Substitutions in a minibinder against a RecO N-terminal domain-containing protein

The target is the DNA replication/recombination mediator RecO N-terminal domain-containing protein from Candidatus Sungbacteria.

Target sequence: MYSTEGIVLKKLDIGEADTLYGIYTRDYGKIRALAHGIRKEEAKLRGHLEVLSLSGIGFVVGRAGEKLIAANLMRFWPQVRSREHTVRLATEIARDVDTQCFPGEKDESVWELLLATFAALDRDDFSDDEAQSFLTDFRGRLREHLGYGASEEEEIV

Starting binder sequence: SKVTEEQKERFLELLEKRQEDNISEDEFVELLKLAVEFLGGDGRDPLDFIFDFDEEEFEEMVNR

The predicted pose of the binder on its target:
Amino acid sequence: MYSTEGIVLKKLDIGEADTLYGIYTRDYGKIRALAHGIRKEEAKLRGHLEVLSLSGIGFVVGRAGEKLIAANLMRFWPQVRSREHTVRLATEIARDVDTQCFPGEKDESVWELLLATFAALDRDDFSDDEAQSFLTDFRGRLREHLGYGASEEEEIV
Amino acid sequence: SKVTEEQKERFLELLEKRQEDNISEDEFVELLKLAVEFLGGDGRDPLDFIFDFDEEEFEEMVNR
Repeated sequence: MYSTEGIVLKKLDIGEADTLYGIYTRDYGKIRALAHGIRKEEAKLRGHLEVLSLSGIGFVVGRAGEKLIAANLMRFWPQVRSREHTVRLATEIARDVDTQCFPGEKDESVWELLLATFAALDRDDFSDDEAQSFLTDFRGRLREHLGYGASEEEEIV
Repeated sequence: SKVTEEQKERFLELLEKRQEDNISEDEFVELLKLAVEFLGGDGRDPLDFIFDFDEEEFEEMVNR
């Protein structure tokens, strides 16, 4: 069993009992884990997994994919979701991380960037002026932190 | 279960893509949804169904 902290980037209902979660984890990078809610213990997971929130999670690696087996909500970030501006920004940020981060690769700098980003969006005094460049600034920093391995040379030029 | 011929053909196509490691994220989600639909409340984990795919079982399910 693997245990870590993760920020839920997205979720998708596969059926009435199954939910697929995209999660950026501190210790294992991005994972995509299925919560199969037929079993009683796994059905409890949904109450602790909110999109755009921080949770402690436990999972196992199966040959067909990751299976989610434990979750505890740690931070909800209420201001992020209470304002249209910040919900929209947080949603775009989660989408960027989901599409651009390599699965399974731990990156502490991306983790710290995400935590700082959500904390900033959660401030009571987050302003419309701050919102103007927020996504562009985040995207620049994300690009820098994801680094350019041998396969990313085009972005350097 | 009310499985259409189109669903059967699509499932097998997606399963082949997964087995060849040539499946997109959207296609993987589609594969999972079809697996859940074929299982019809069976309670079996759709990842296990896909991983342990049995052609004879599948034919019996779709011909019911």

All structures and binding effects described here are predicted by computation, not measured in the laboratory.

1. With Phe51Asp, in the binder's third helix, predicted affinity is greatly improved. The starting design has no reliable placement on the target. Asp51 now rests against the target's loop residues Arg63 and Ala64 and hydrogen bonds to their backbone. A carboxylate can accept bonds from backbone amides, as a phenyl ring cannot, which probably anchors the binder. This variant becomes the working design.

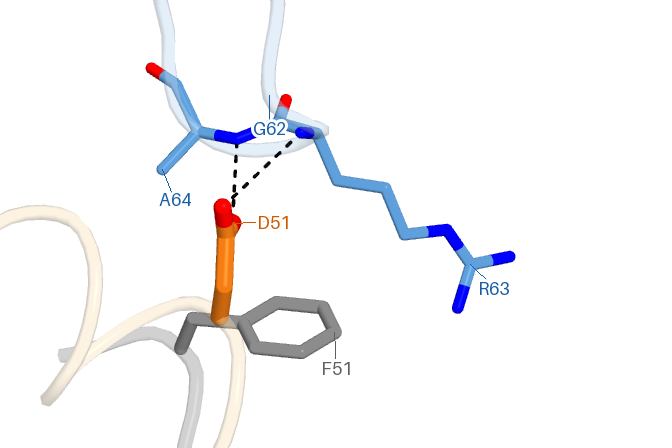
Phe51Asp near target Gly62, Arg63 and Ala64, with the old side chain gray, the new one orange and target residues blue. Each close-up shows one of several predicted models, with close polar atoms joined by dashes; the description keeps to bonds found in a majority of the models.

2. The modeled complex suggests that Phe28Tyr, in the second helix, greatly loosens binding. Phe28 lies against target Leu20, Arg32 and Ala64, whereas the tyrosine variant cannot be placed with confidence. The added hydroxyl may be hard to accommodate in this version of the binder. Phe28 stays.

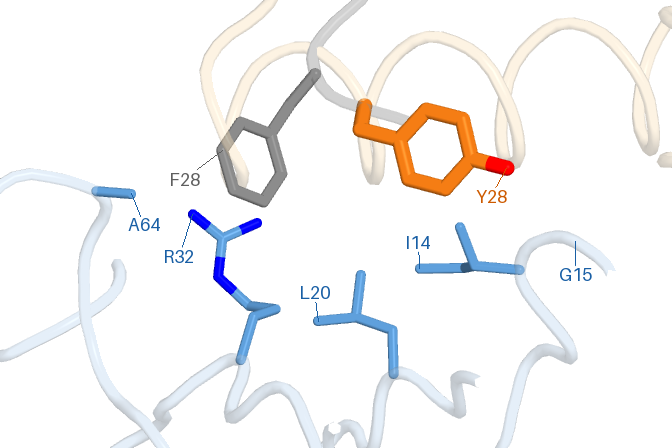
Phe28Tyr with target Ile14, Gly15, Leu20, Arg32 and Ala64.

3. Asp45Glu and Leu47Tyr together leave the binder's predicted hold looser. Glu45, in the loop before the third helix, keeps contact with target His36 and reaches Lys67, but approaches the like charge of target Glu42. Tyr47 retains the leucine's contacts and adds a hydrogen bond to the backbone of target Arg32. However, binder Arg18 loses its bond to the target's Arg63 backbone, and binder Pro46 and Ile50 lose packing. These costs may outweigh the gains, and neither substitution is kept.

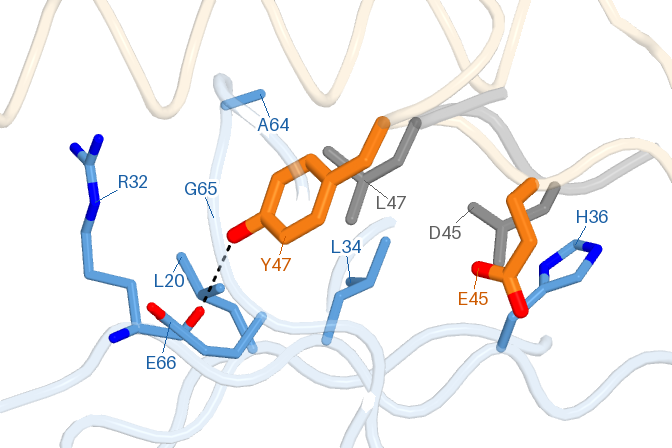
Leu47Tyr and Asp45Glu with target Leu20, Arg32, Leu34, His36 and Ala64 through Glu66.

4. Predicted binding after Phe28Met, Leu47Phe and Ile50Leu is much weaker, with no dependable binding geometry. All three original side chains touch target Ala64, and Leu47 also meets Leu34, Gly65 and Lys67. Reshaping them together may spoil a shared hydrophobic surface, though no single substitution can be blamed. The working design stands.

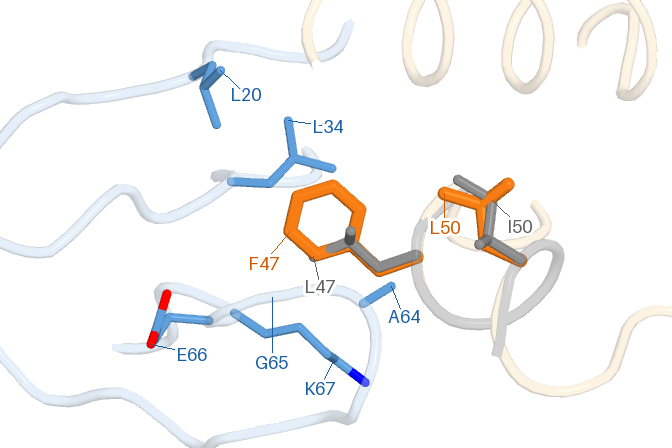
Leu47Phe and Ile50Leu, overlaid on the earlier design's pose, with target Leu20, Leu34 and Ala64 through Lys67.

5. Introducing Arg18Glu, Glu25Phe and Asp48Glu sharply decreases predicted affinity and leaves the binder's position uncertain. In the working design, first-helix Arg18 hydrogen bonds to the backbone of target Arg63 and Ala64, while Glu25 and Asp48 form salt bridges with target Lys10 and Lys67. The variant reverses one charge, removes another and extends the reach of the third, so several polar contacts are at risk together. It is discarded.

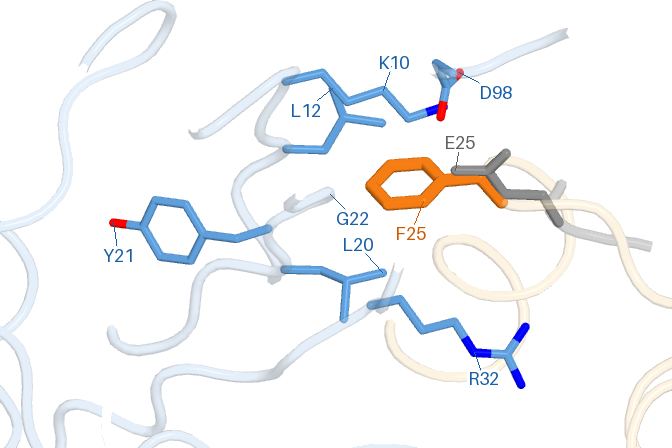
Glu25Phe with target residues including Lys10, Leu12, Leu20, Arg32 and Asp98.

6. The next substitution is Gly41Asn, and the result is predicted to be a far looser binder, without a settled placement. Gly41 lies in the binder's loop and makes no lasting target contact, so contacts do not explain the loss. Glycine's backbone freedom may help the loop in this particular design, and it is retained.

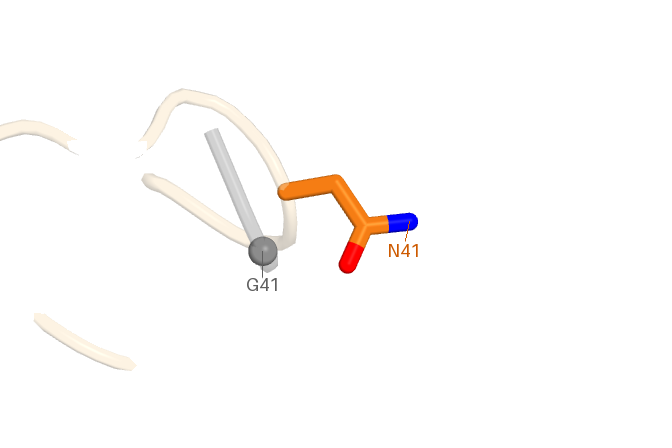
Gly41Asn overlaid on the earlier design's pose, with no target residue close enough to draw.

7. With Glu25Tyr and Asp48Gly, predicted affinity is compromised. Tyr25 lies against target Lys10 and Leu20 but cannot form a salt bridge, and Gly48 gives up the one to target Lys67. Binder Asp45 pairs with that lysine instead, while drawing near the like charge of target Asp18. The new contacts apparently do not repay the lost ion pairs, and both acids stay.

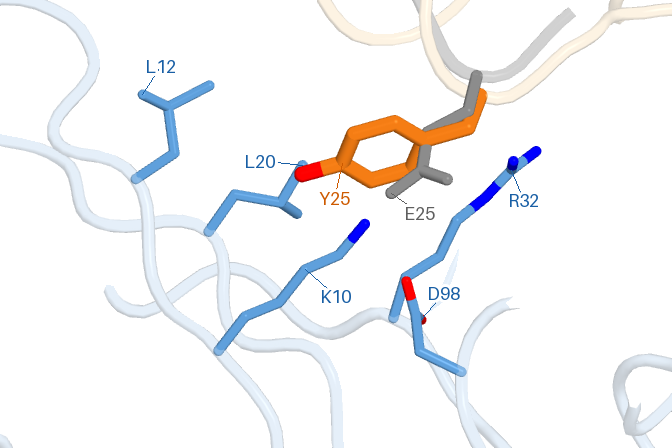
Glu25Tyr with target Lys10, Leu12, Leu20, Arg32 and Asp98.

8. The model suggests that Leu47Ile greatly loosens binding, leaving no trustworthy arrangement of the complex. Leu47 fits against target Leu34, Ala64, Gly65 and Lys67. Isoleucine has the same size and similar hydrophobicity but branches nearer the backbone, so shape seems to matter at this third-helix position. Leucine remains.

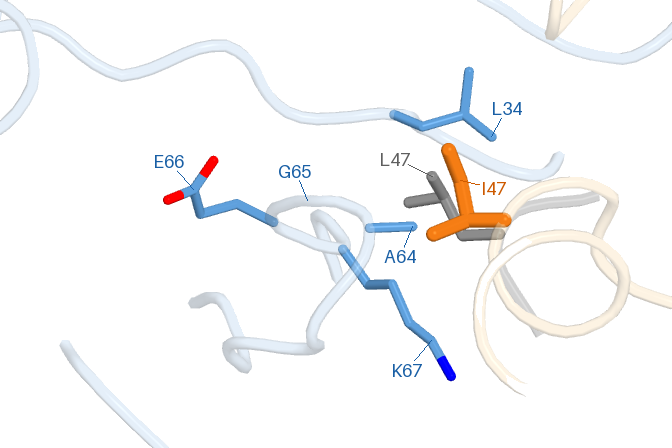
Leu47Ile overlaid on the earlier design's pose, with target Leu34 and Ala64 through Lys67.

9. Lys33Met, Asp45Gly and Asp51Asn leave the predicted hold much looser and the binder's placement unresolved. Lys33 had touched target Ile14, Asp45 had touched His36, and Asp51 had bonded to the backbone of Arg63 and Ala64. Neutral asparagine could be a poorer partner for that backbone, but either of the other substitutions could also be responsible. None is adopted.

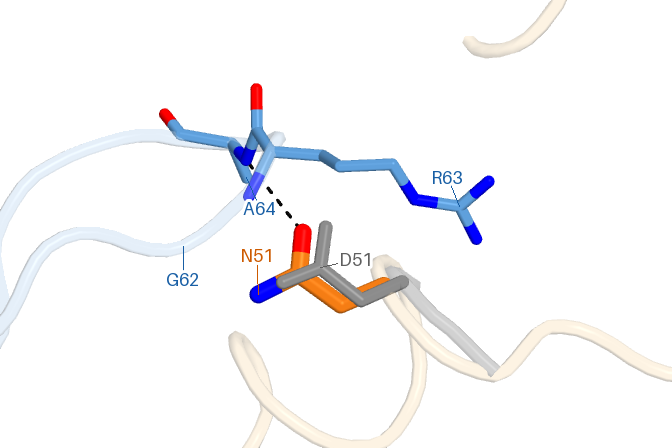
Asp51Asn with target Gly62, Arg63 and Ala64.

10. Predicted binding after Arg18Phe and Phe28Gln is about the same. Phe18 rests on target Arg63 and Ala64 in place of arginine's hydrogen bonds, while Gln28 exchanges aromatic packing for a hydrogen bond to target Arg32. Binder Leu32 gains contact with target Ile14 and Leu34, and binder Glu25 trades its Lys10 salt bridge for a backbone hydrogen bond with target Arg32. Gains and losses appear to cancel, and the working design is unchanged.

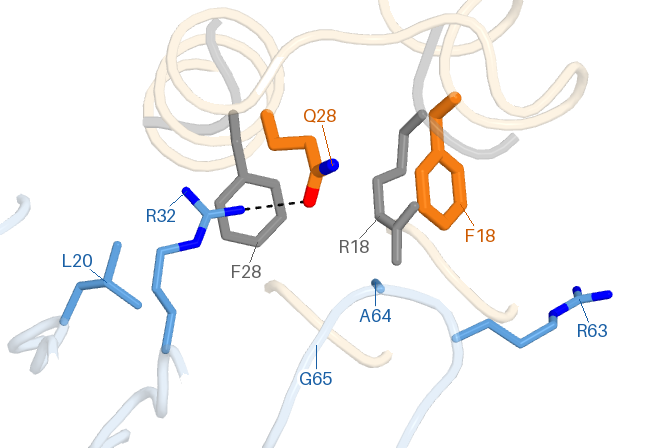
Arg18Phe and Phe28Gln with target Leu20, Arg32, Arg63, Ala64 and Gly65.

11. Introducing Glu25Asn and Pro46Gln greatly decreases predicted affinity, and no convincing complex emerges. Asparagine lacks the charge that pairs with target Lys10. Pro46, at the start of the third helix, lies against target Asp18 and Leu34, and its rigid ring may also set the local backbone. Either loss could matter, and both original residues stay.

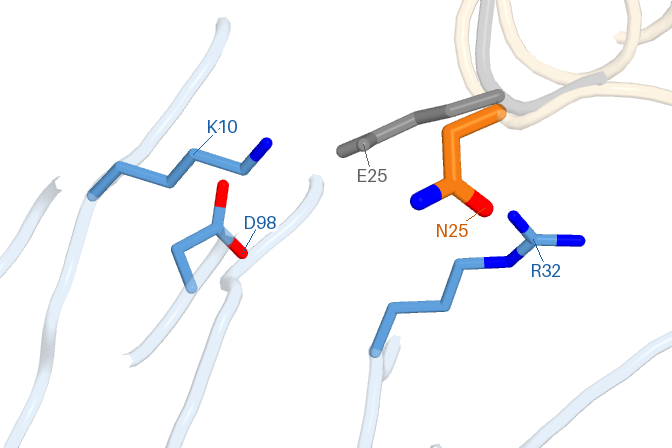
Glu25Asn overlaid on the earlier design's pose, with target Lys10, Arg32 and Asp98.

12. Leu47Ala is tested alone, and the result is predicted to be a looser binder. Alanine still touches target Lys67 but no longer reaches Leu34, Ala64 or Gly65. Binder Leu32 picks up contact with target Leu34, yet a methyl group evidently fills too little of the space. Leu47 is kept.

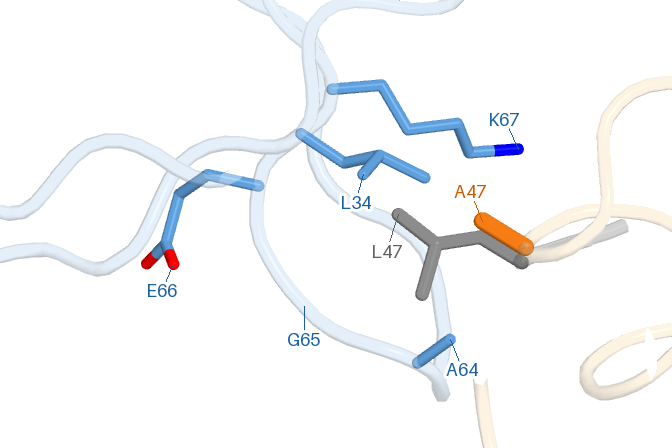
Leu47Ala with target Leu34 and Ala64 through Lys67.

13. With Leu32Ile and Leu47Arg, predicted affinity is severely compromised, and the binder finds no clear position. Binder Leu32, in the second helix, normally rests on target Leu20. Arg47 would bring a positive charge into a largely nonpolar contact beside target Lys67, a plausible penalty, although altered branching at position 32 may contribute. The variant is set aside.

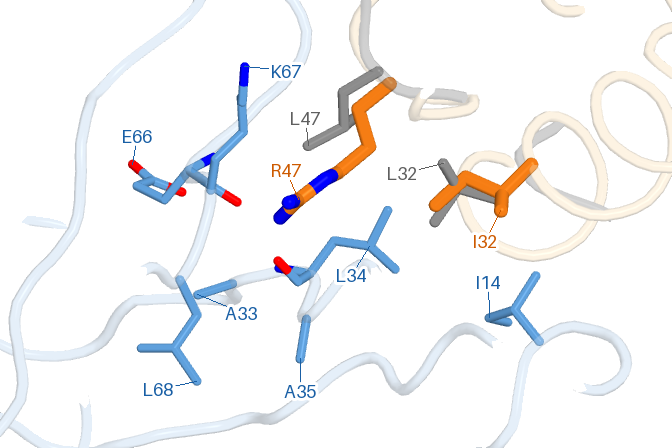
Leu47Arg and Leu32Ile, overlaid on the earlier design's pose, with target residues including Ile14, Leu34 and Lys67.

14. Modeling suggests that Phe28Ser greatly loosens binding, to the point that the interface is undefined. Serine is probably too short either to cover target Leu20, Arg32 and Ala64, as phenylalanine does, or to supply the hydrogen bond that glutamine makes in variant 10. The working design keeps Phe28.

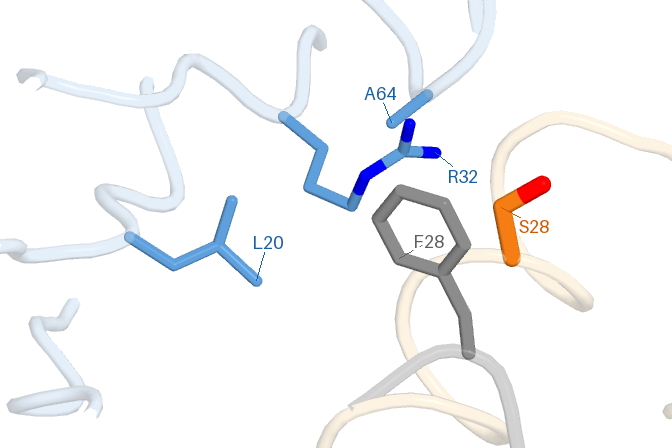
Phe28Ser with target Leu20, Arg32 and Ala64.

15. Val29Ile and Ile50Leu leave the binder's predicted hold tighter. Their partners are unchanged: second-helix Ile29 rests on target Leu12, and third-helix Leu50 on target Ala64. An extra carbon at one site or shifted branching at the other may improve the fit, but the contacts do not reveal which. Both substitutions enter the working design.

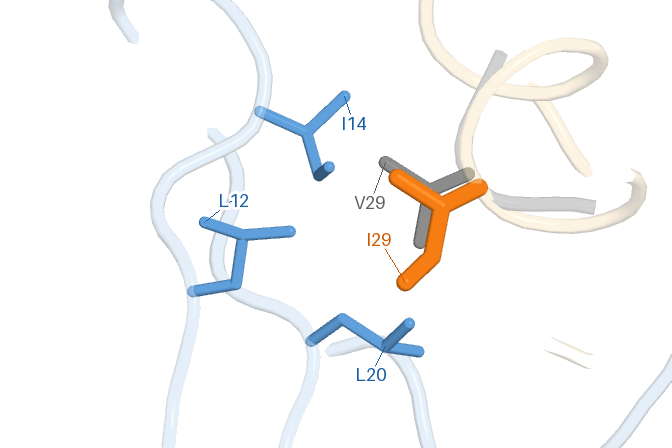
Val29Ile with target Leu12, Ile14 and Leu20.

16. Predicted binding after Arg18Gln is essentially the same. Glutamine preserves the hydrogen bond to the backbone of target Arg63, although it gives up contact with Ala64, and binder Glu25 no longer rests on target Arg32. A positive charge therefore seems unnecessary at position 18. With no clear gain, the working design retains arginine.

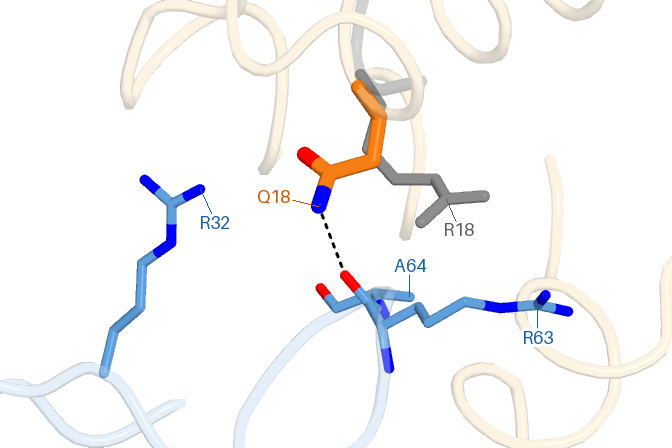
Arg18Gln with target Arg32, Arg63 and Ala64.

17. Introducing Glu25Lys and Arg44Tyr sharply decreases predicted affinity, with no credible docking of the binder. Loop residue Arg44 only grazes target His36, whereas Glu25 pairs with Lys10 and rests on Arg32. Lysine would face both positive target residues, so repulsion is a likely cause despite the nearby target Asp98, though Tyr44 may share the blame. Neither is kept.

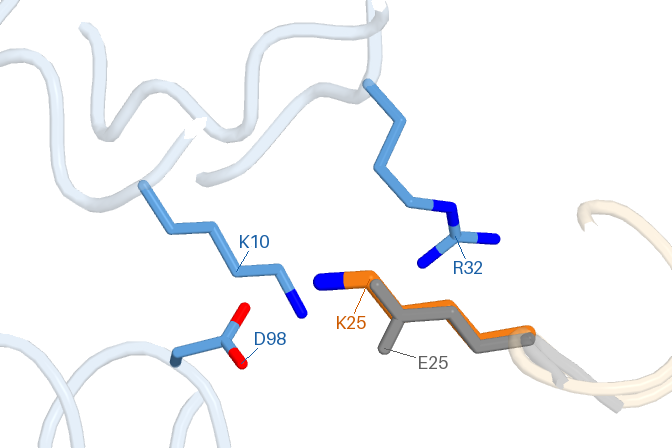
Glu25Lys overlaid on the earlier design's pose, with target Lys10, Arg32 and Asp98.

18. The next pair is Glu25Asn and Gly43Asp, and the result is predicted to be a far looser binder. Asn25 hydrogen bonds to target Arg32 and avoids the like charge of Asp98, but forfeits the Lys10 salt bridge. Asp43 keeps the loop's backbone hydrogen bond to target His36. The missing ion pair may be costly, as may the loss of a flexible glycine, and the working design stands.

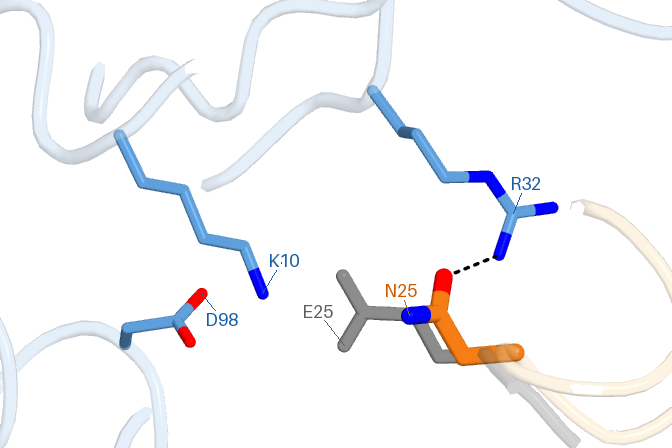
Glu25Asn with target Lys10, Arg32 and Asp98.

19. With Arg18Gln, Phe28Tyr and Gly41Asn together, predicted affinity is improved. In the working design, Phe28 only brushes target Arg32 and Ala64. Tyr28 packs against both, reaches Leu20 and hydrogen bonds to the Ala64 backbone. Gln18 maintains the bond to the Arg63 backbone, and Asn41 makes no steady target contact. The tyrosine's contacts offer a plausible explanation, but no variant isolates them in this background. Tyr28 and Asn41 are each strongly unfavorable alone in variants 2 and 6, so their effects appear to depend on the surrounding sequence. All three are carried forward.

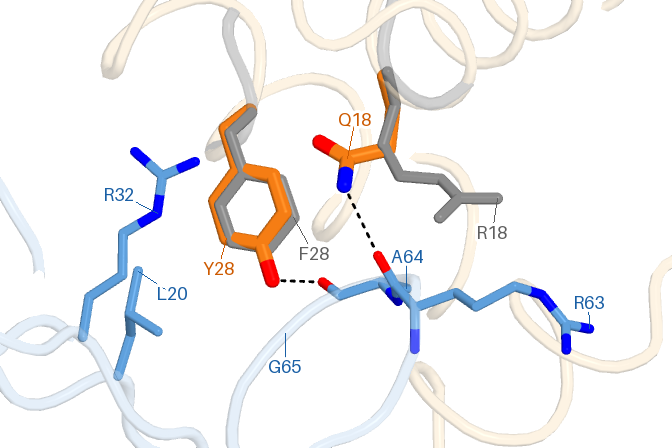
Phe28Tyr and Arg18Gln with target Leu20, Arg32, Arg63, Ala64 and Gly65.

Variant 19 is the best design overall, with a confidently modeled interface and far stronger predicted binding than the start. It carries Arg18Gln, Phe28Tyr, Val29Ile, Gly41Asn, Ile50Leu and Phe51Asp.

Final binder sequence: SKVTEEQKERFLELLEKQQEDNISEDEYIELLKLAVEFLGNDGRDPLDFLDDFDEEEFEEMVNR

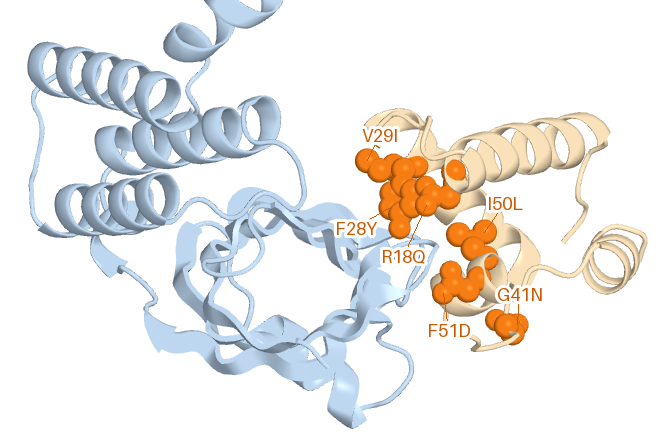
The final complex, with the target pale blue, the binder pale orange and side chains that differ from the start as orange spheres.

The predictions favor a binder that hydrogen bonds to the backbone of the target's Arg63 and Ala64 loop. Asp51 is the clearest contributor, joined by glutamine or arginine at position 18 and, in the final context, Tyr28. They also favor well-fitted hydrophobic side chains across the target's strands: binder Ile29 on Leu12, Leu32 on Leu20, and Pro46 and Leu47 on Leu34, with binder Leu50 against the loop's Ala64. At the edges, acidic binder residues Glu25 and Asp48 pair with target Lys10 and Lys67, while the binder's loop backbone at Gly43 and Asp45 bonds to target His36.

The predictions disfavor shrinking or rebranching Leu47, and every variant with an aromatic or charged residue there also fares worse. So does serine at position 28, and so does every variant replacing Glu25, although those always include other substitutions. Tyr28 and Asn41 are favored only in the company of the other final residues, and neither should be assumed to help alone.